Designing a minibinder against quinol monooxygenase YgiN

How can a small helical protein grip a surface where oily side chains lie among charged ones? This site on the quinol monooxygenase YgiN from Actinomycetes mixes both across helices, strands and a loop. Covering nonpolar atoms generally pays, while taking water away from a charge carries a cost.

Target sequence: MSFVQVIEFDTQREEDVQRLMDEWRETTAGESTATHTTLTREHGRPGHYVTIVQFPSYEEAMRNSRLPETDEMSRRMQELCDGPPRFLDLDVIRDEDL

Starting binder, 89 residues: HIDRRRQRGRERAADEARRLLEELPDGAGVFEKLRLLSKLIQIAESASDEIADALAERIRELAERFGEEATDPAEIRLFESTREYADEL

Folding the sequences together gives this model.
Amino acid sequence: MSFVQVIEFDTQREEDVQRLMDEWRETTAGESTATHTTLTREHGRPGHYVTIVQFPSYEEAMRNSRLPETDEMSRRMQELCDGPPRFLDLDVIRDEDL
Amino acid sequence: HIDRRRQRGRERAADEARRLLEELPDGAGVFEKLRLLSKLIQIAESASDEIADALAERIRELAERFGEEATDPAEIRLFESTREYADEL
């Protein structure tokens, strides 16, 4: 059963966040279990962002959450964000191409 | 009547925090600690005032402990700002 992690955060530093995500992807290549990531800006809510990360399973998502590179990203993201992020841990029960 | 309800609300919030903390793996890093605090905040924001107040107190205690355990300045700032955020719950 695939799994989705949704992380919501607020920032005034979108460009810095995008650089940090590039660095995370580069440093976790071959180690990260994520299969897809999407960064979005909430329409009509300036400064609010949602990243959507897909994994093959909950267990793979938790393995990714324990990587040292993920911890490094967390430390650096806090410097860029206003307040704590929000997390949704989601089991995928339906996934269709239209 | 109200004093008993507040005591039960605090007991449930303490039980929730304890359960979530027990699920935190040994040697948990910053990401997993932040995820735990964020989940507690999310519960507090949607809970009744009594439960929210109890959770806010527990969140502050955990953030303080995580900050004391941290040696990296960015981690210390992360947990300090989380503690401050909880003051506004």
């Amino acid at each position: 059963m695939s799994f989705v992690q949704v992380i919501e955060f607020d920032t005034q530093r979108e460009e810095d966040v995008q650089r940090l995500m590039d660095e995370w992807r580069e440093t976790t290549a071959g180690e990260s279990t994520a299969t897809h990531t999407t960064l979005t800006r909430e329409h009509g809510r300036p400064g609010h962002y949602v990243t959507i990360v897909q994994f093959p399973s909950y267990e793979e998502a938790m393995r990714n959450s324990r990587l040292p590179e993920t911890d490094e990203m967390s430390r650096r993201m806090q410097e860029l964000c206003d307040g704590p992020p929000r997390f949704l841990d989601l089991d995928v029960i339906r996934d269709e191409d239209l | 009547h109200i004093d008993r309800r507040r005591q039960r609300g605090r007991e449930r919030a303490a039980d929730e925090a304890r359960r979530l903390l027990e699920e935190l793996p040994d040697g948990a890093g910053v990401f997993e600690k932040l995820r735990l605090l964020s989940k507690l905040i999310q519960i507090a924001e949607s809970a009744s005032d009594e439960i929210a107040d109890a959770l806010a107190e527990r969140i502050r205690e955990l953030a303080e402990r995580f900050g004391e355990e941290a040696t990296d300045p960015a981690e210390i700032r992360l947990f300090e700002s989380t503690r401050e955020y909880a003051d506004e719950l």

The structures here are computed rather than measured, so every effect on binding is a prediction. Each mutant is built from the current lead and compared with it, beginning with the starting binder. Substitutions are always in the binder, and the target's residues are marked as such.

1. Problem: On binder helix 2, F31 nestles among target Q5, I7, S65, T70, S74 and F87, while S38 lies against target F87. What do F31N and S38L do? Solution: They are predicted to impair binding. N31 hydrogen-bonds to target S65 and S74 but leaves I7 and F87, and L38 adds target P84 and P85. The polar bonds probably cannot repay the loss of a buried ring, though L38 may share the blame.

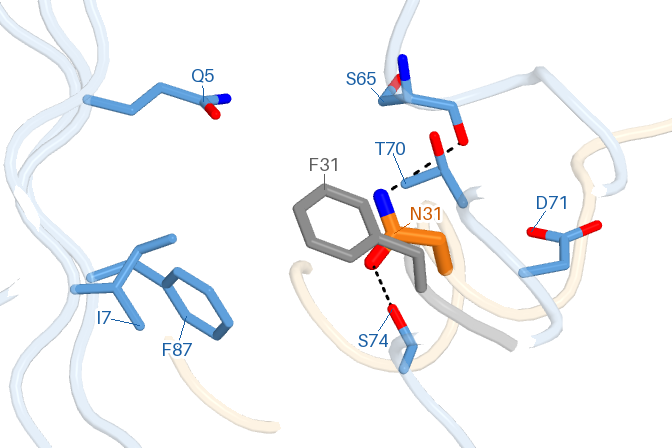
F31N among target I7, S65, S74 and F87, with the old side chain gray, the new one orange and target residues blue. Only one of the repeated predictions is pictured each time, with dashes for its possible hydrogen bonds; only those that persist from model to model count as bonds in the text.

2. Problem: Binder S38 touches target F87, and Y85 on helix 4 touches target P84. How do S38Y and Y85M fare? Solution: The calculation disfavors them. Y38 hydrogen-bonds to target Q78 and M85 keeps target P84, but binder F31 loses target I7 and binder L34 loses target P85. Bulk at 38 may nudge its neighbors out of place.

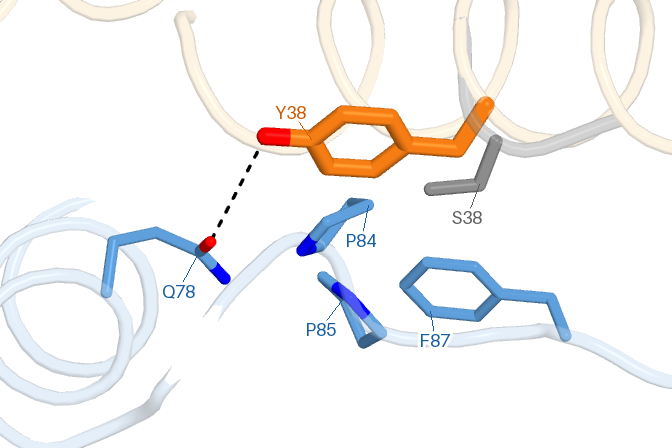
S38Y beside target Q78, P84, P85 and F87.

3. Problem: Binder V30 touches target D71, R35 lies along target M62 and F87 while pairing with D89, and the binder's loop residue D72 pairs with target R75. What follows from V30H, R35Y and D72Y? Solution: The modelled interaction gets weaker. H30 meets target S74 and R75, Y35 hydrogen-bonds to target D89, and Y72 rests on target R75. The salt bridges from binder positions 35, 72 and 75 disappear, a plausible cause.

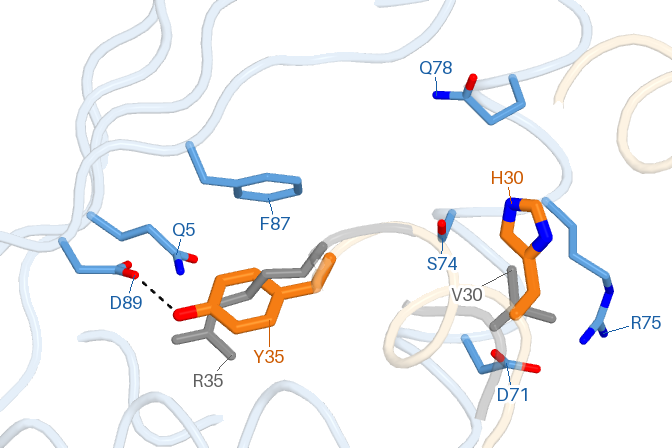
R35Y and V30H with target D71, S74, R75, F87 and D89.

4. Problem: Take R35Q, Q42R and Y85F. R35 pairs with target D89, Q42 touches target R86 and bonds to the F87 backbone, and Y85 meets target P84. Which way does the prediction move? Solution: This mutant is disfavored by the calculation. Q35 bonds to target S65, R42 shifts to target L88, and F85 keeps its contact. Giving up both the salt bridge and the backbone bond likely outweighs the gains.

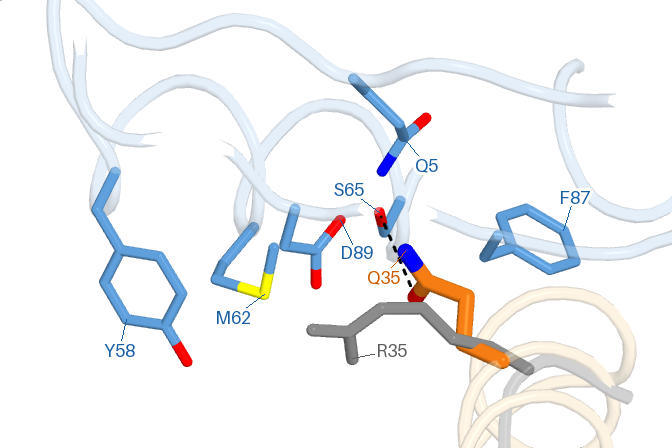
R35Q near target M62, S65, F87 and D89.

5. Problem: Binder D72 and nearby E75 on helix 4 both form salt bridges with target R75. What about D72W with E75T? Solution: Binding is predicted to suffer. W72 reaches target Q78, C81, G83 and P84, while T75 only grazes target P84. The new packing apparently fails to make up for the lost charge pairs and the contacts lost by binder L34 and L78.

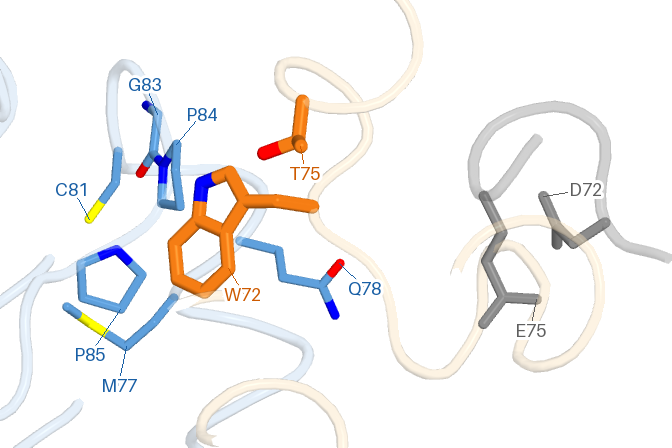
D72W and E75T near target Q78, C81, G83 and P84, with the old binder laid onto the new pose.

6. Problem: Binder F31 occupies the pocket around target I7, and Q42 bonds to the backbone of target F87. What happens with F31W and Q42V? Solution: The modelled interaction weakens. W31 stays in the pocket but loses target Q5 and S74, and V42 touches target R86 without the backbone bond. Either a poorer ring fit or valine's lack of a polar group could be responsible.

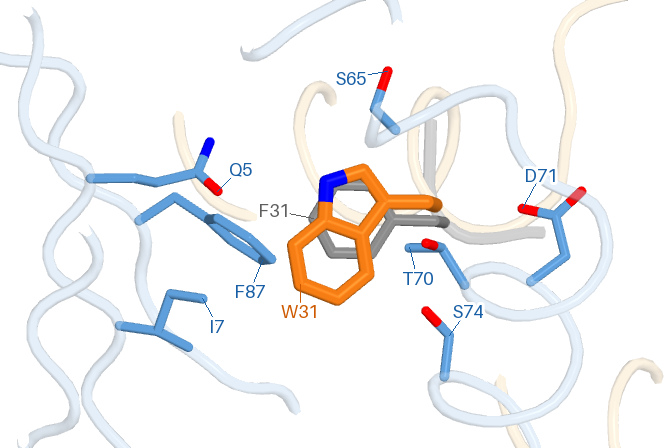
F31W among target Q5, I7, S65, T70, S74 and F87.

7. Problem: Binder K39 pairs with target D89, Q42 bonds to the target F87 backbone, and A74 on helix 4 skims target R75 and E79. How do K39L, Q42N and A74V fare? Solution: They are strongly favored by the calculation, and this mutant becomes the current lead. L39 covers target F87 and D89, N42 keeps the backbone bond and adds one to target R86, and V74 meets target Q78 and E79. Binder R19 and E23 also reach target Y58. Closer packing and new hydrogen bonds seem to outweigh the lost salt bridges, though no substitution can be credited alone.

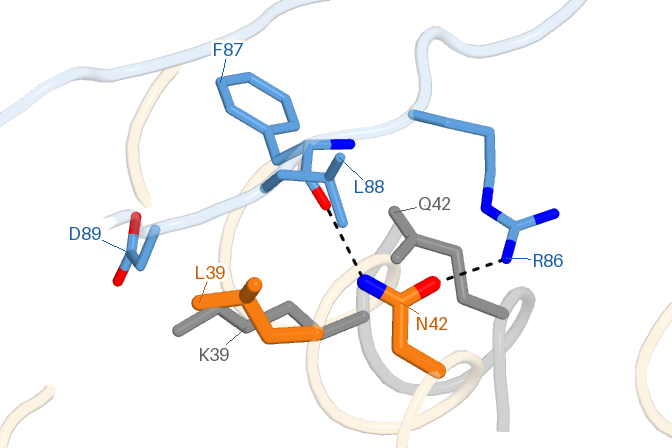
Q42N and K39L along target R86, F87, L88 and D89.

8. Problem: Binder R35 now contacts target Y58, M62, F87 and D89, S38 bonds to the target F87 backbone, and L78 on helix 4 touches target Q78, G83 and P84. What do R35W, S38W and L78G bring? Solution: They are predicted to impair binding severely. The binder cannot be placed reliably, so its contacts are unknown. Crowding by the tryptophans and a helix loosened by glycine are both possible.

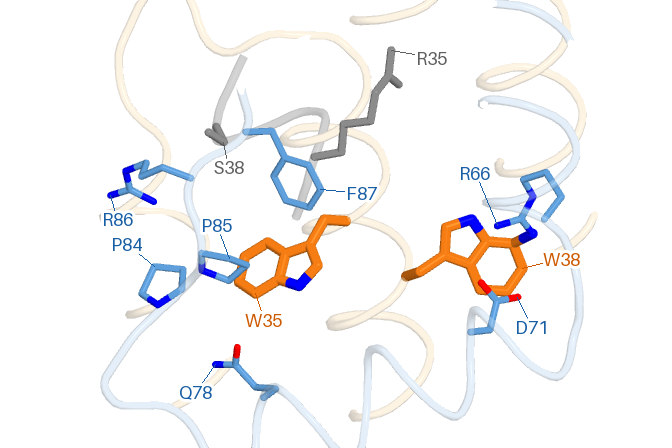
R35W and S38W with target P84, P85, R86 and F87.

9. Problem: R19 on binder helix 1 hydrogen-bonds to target Y58, and S38 sits against target R86 and F87. What is the effect of R19W and S38D? Solution: The modelled interaction gets much weaker. Yet W19 touches target Y58, and D38 keeps the backbone bond while pairing with target R86. Binder R35 loses target Y58 and binder V74 loses target Q78, but the contacts hardly explain so large a drop. Burying a carboxylate at 38 may cost more than its salt bridge returns.

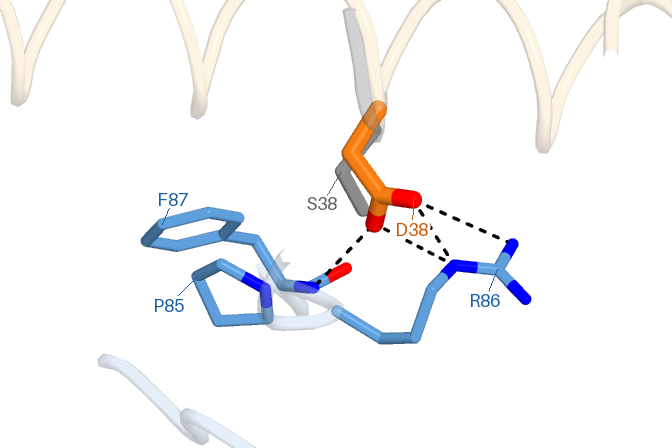
S38D beside target P85, R86 and F87.

10. Problem: Binder F31 fills its pocket, L34 on helix 2 touches target Q78 and P85, and L78 lies by target Q78 and P84. Where do F31I, L34V and L78D take us? Solution: The calculation heavily disfavors them. No trustworthy arrangement of the complex emerges. Shrinking two nonpolar side chains and charging a third probably removes too much packing.

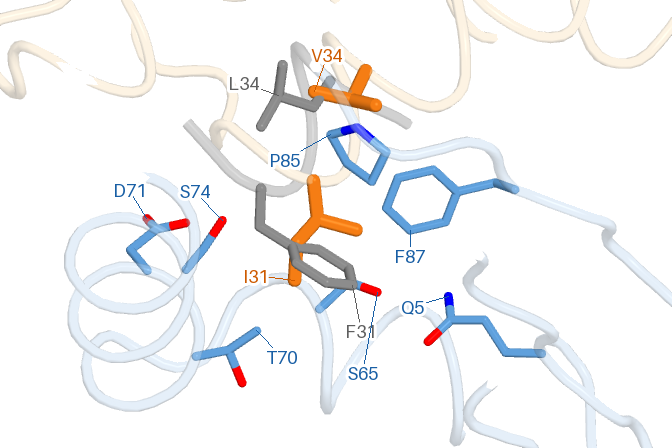
F31I and L34V laid onto the earlier design's pose, near target Q5, S74, P85 and F87.

11. Problem: Binder R19 bonds to target Y58, while on helix 2, E32 rests against target S65 and R66 and I41 brushes target R86. What comes of R19I, E32S and I41D? Solution: Predicted binding weakens. I19 and D41 make no lasting contact, and S32 scarcely reaches target S65. Aspartate is a poor helix former and might unsettle helix 2, but the cause is not isolated.

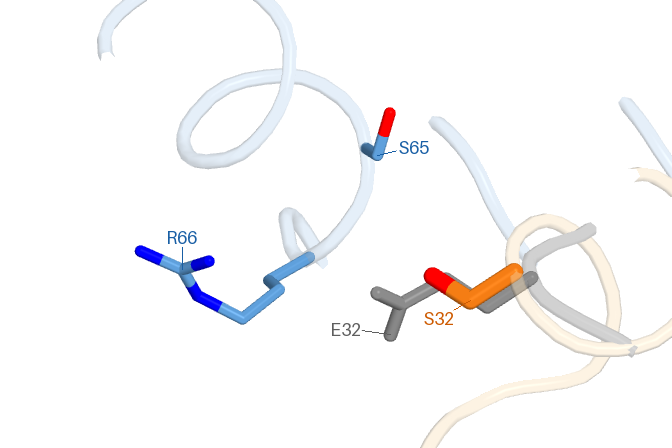
E32S beside target S65 and R66.

12. Problem: Along binder helix 2, E32 touches target S65 and R66, L39 covers target F87 and D89, and E45 pairs with target R86. How about E32D, L39V and E45Y? Solution: This mutant is strongly disfavored by the calculation. D32 gains a salt bridge to target R66, but V39 nearly loses its partners and Y45 finds none. Losses along the target strand probably dominate.

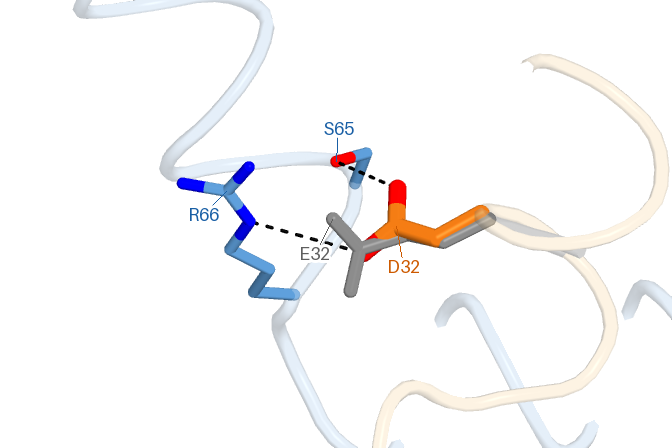
E32D beside target S65 and R66.

13. Problem: R18 on binder helix 1 has no stable target partner, N42 bonds to target R86 and F87, and V74 touches target Q78 and E79. What do R18I, N42Q and V74A do? Solution: They are predicted to impair binding greatly. I18 stays off the target, Q42 keeps the hydrogen bonds, A74 loses target Q78, and helix 1 lets go of target Y58. The shorter amide or the valine may matter, although these contacts explain the size of the loss poorly.

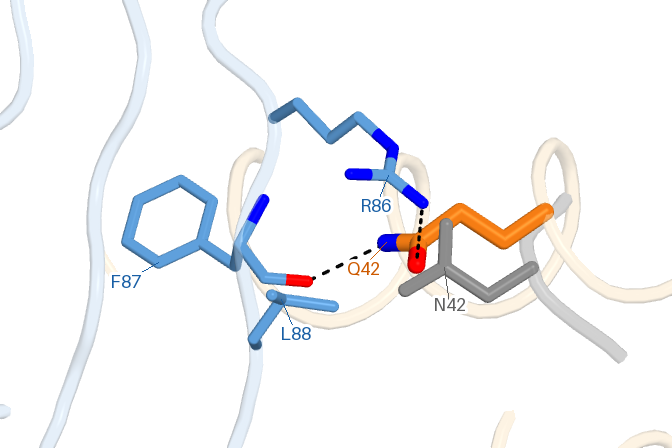
N42Q along target R86, F87 and L88.

14. Problem: Binder V30, early in helix 2, now only grazes target D71, S74 and R75, while L78 touches target Q78, G83 and P84. What follows from V30F and L78T? Solution: The modelled interaction gets stronger, and both substitutions pass into the current lead. F30 spreads over target S74, R75 and Q78, with its backbone bonded to target D71, while T78 retains target Q78 and P84. The ring's broader coverage is a likely reason, but threonine's share is unknown.

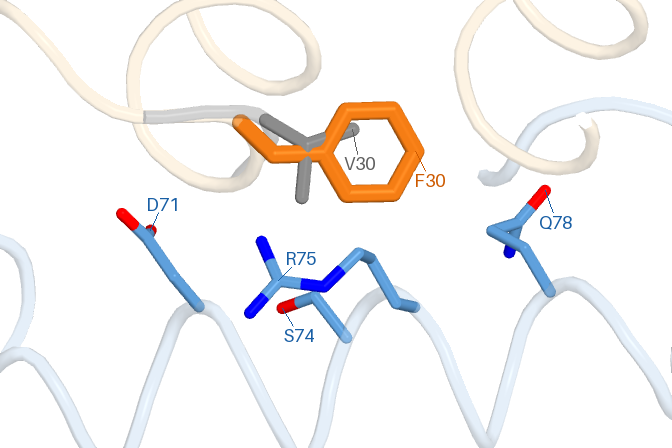
V30F against target D71, S74, R75 and Q78.

15. Problem: D15 on binder helix 1 makes no regular target contact, and E32 leans on target S65 and R66. What happens with D15E and E32A? Solution: Predicted binding is essentially unchanged, and the current lead stays. E15 remains off the interface and A32 just brushes target S65, suggesting that the glutamate's contacts contribute little.

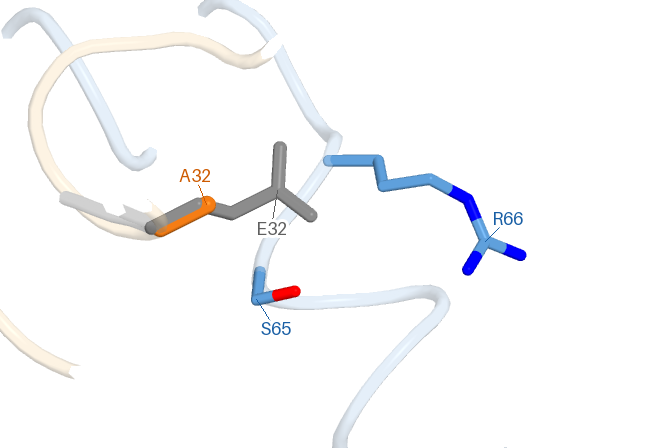
E32A beside target S65 and R66.

16. Problem: Binder S48 sits in a loop without a target partner, and T82 on helix 4 skims target P84. How do S48P and T82I fare? Solution: The calculation is indifferent, so neither is kept. P48 makes no contact, while I82 settles against target P84. That extra packing may be too peripheral to matter.

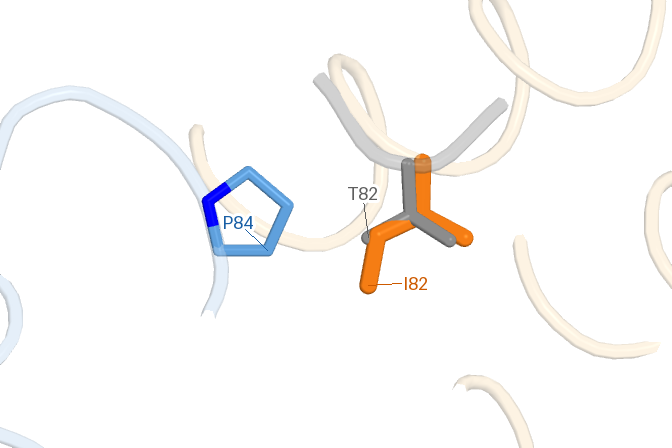
T82I beside target P84.

17. Problem: E23 on binder helix 1 hydrogen-bonds to target Y58, and T82 lightly touches target P84. What about E23A with T82M? Solution: The modelled interaction holds about level, and the current lead stands. A23 loses the bond, M82 gains target P84, and binder T78 slips off that proline. These effects may each be small, or they may cancel.

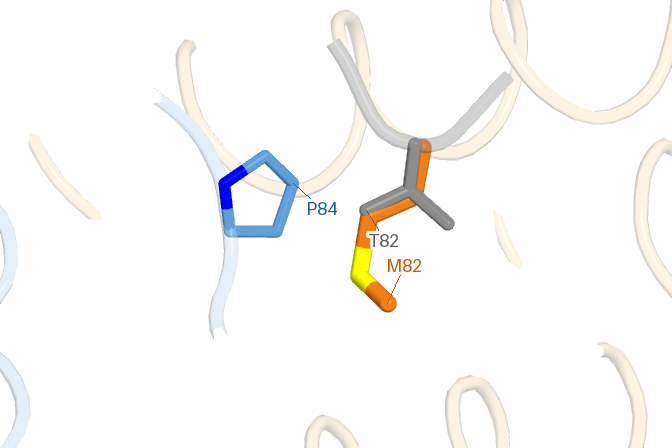
T82M beside target P84.

18. Problem: Neither R8 on binder helix 1 nor the loop residue S48 has a steady partner on the target. What do R8A and S48P do? Solution: They leave predicted binding about the same and are not adopted. A8 and P48 also stay clear of the target, which is presumably why.

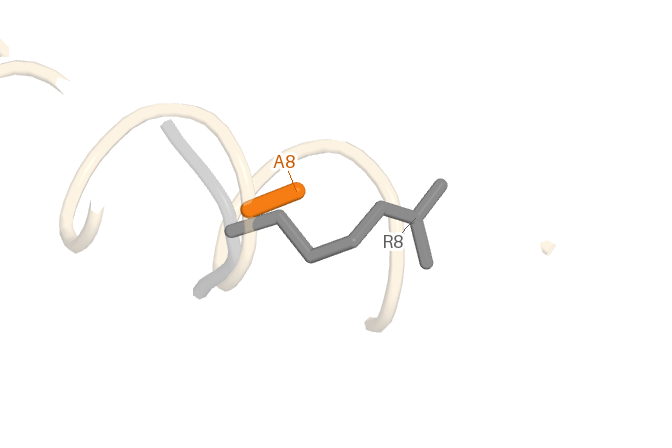
R8A, with no target residue close enough to be drawn.

The best design overall is mutant 14, which carries V30F, K39L, Q42N, A74V and L78T. The calculation strongly favors it over the start and models its interface with confidence.

Final sequence: HIDRRRQRGRERAADEARRLLEELPDGAGFFEKLRLLSLLINIAESASDEIADALAERIRELAERFGEEATDPVEIRTFESTREYADEL

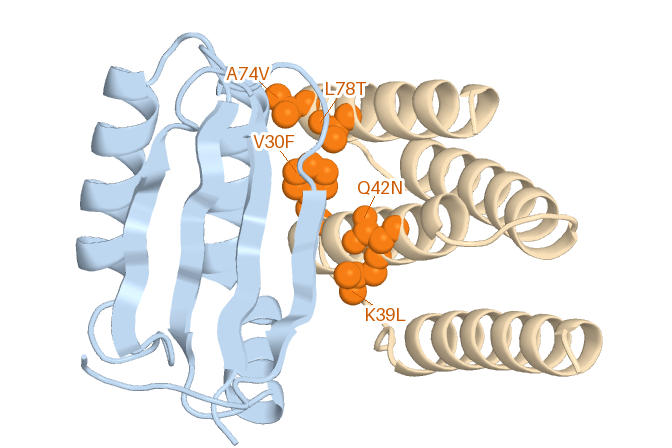
The whole final complex, with the target pale blue, the binder pale orange and side chains that differ from the start as orange spheres.

What, then, does this target want? The predictions favor a binder whose helix 2 carries most of the interface. Phenylalanine at 31 fills the pocket lined by target I7 and F87, another at 30 covers target S74, R75 and Q78, and leucines at 34 and 39 meet target P85 and F87 respectively. Along the target strand, the favored pattern is arginine at 35 for target D89, a small serine at 38 and asparagine at 42 for the target F87 backbone, and glutamate at 45 for target R86. Helix 4 adds valine at 74 and threonine at 78 around target Q78, with glutamate at 75 pairing with target R75.

The predictions disfavor mutants that replace binder F31 or R35, put bulk or charge at 38, give up the backbone bond from 42, or place glycine or aspartate at 78. They respond little to the substitutions tried at binder positions 8, 15, 23, 48 and 82. Because substitutions come in groups, each positional preference is an inference. Taken together, the predictions favor close packing that preserves the polar bonds to the target strand over new contacts won at their expense.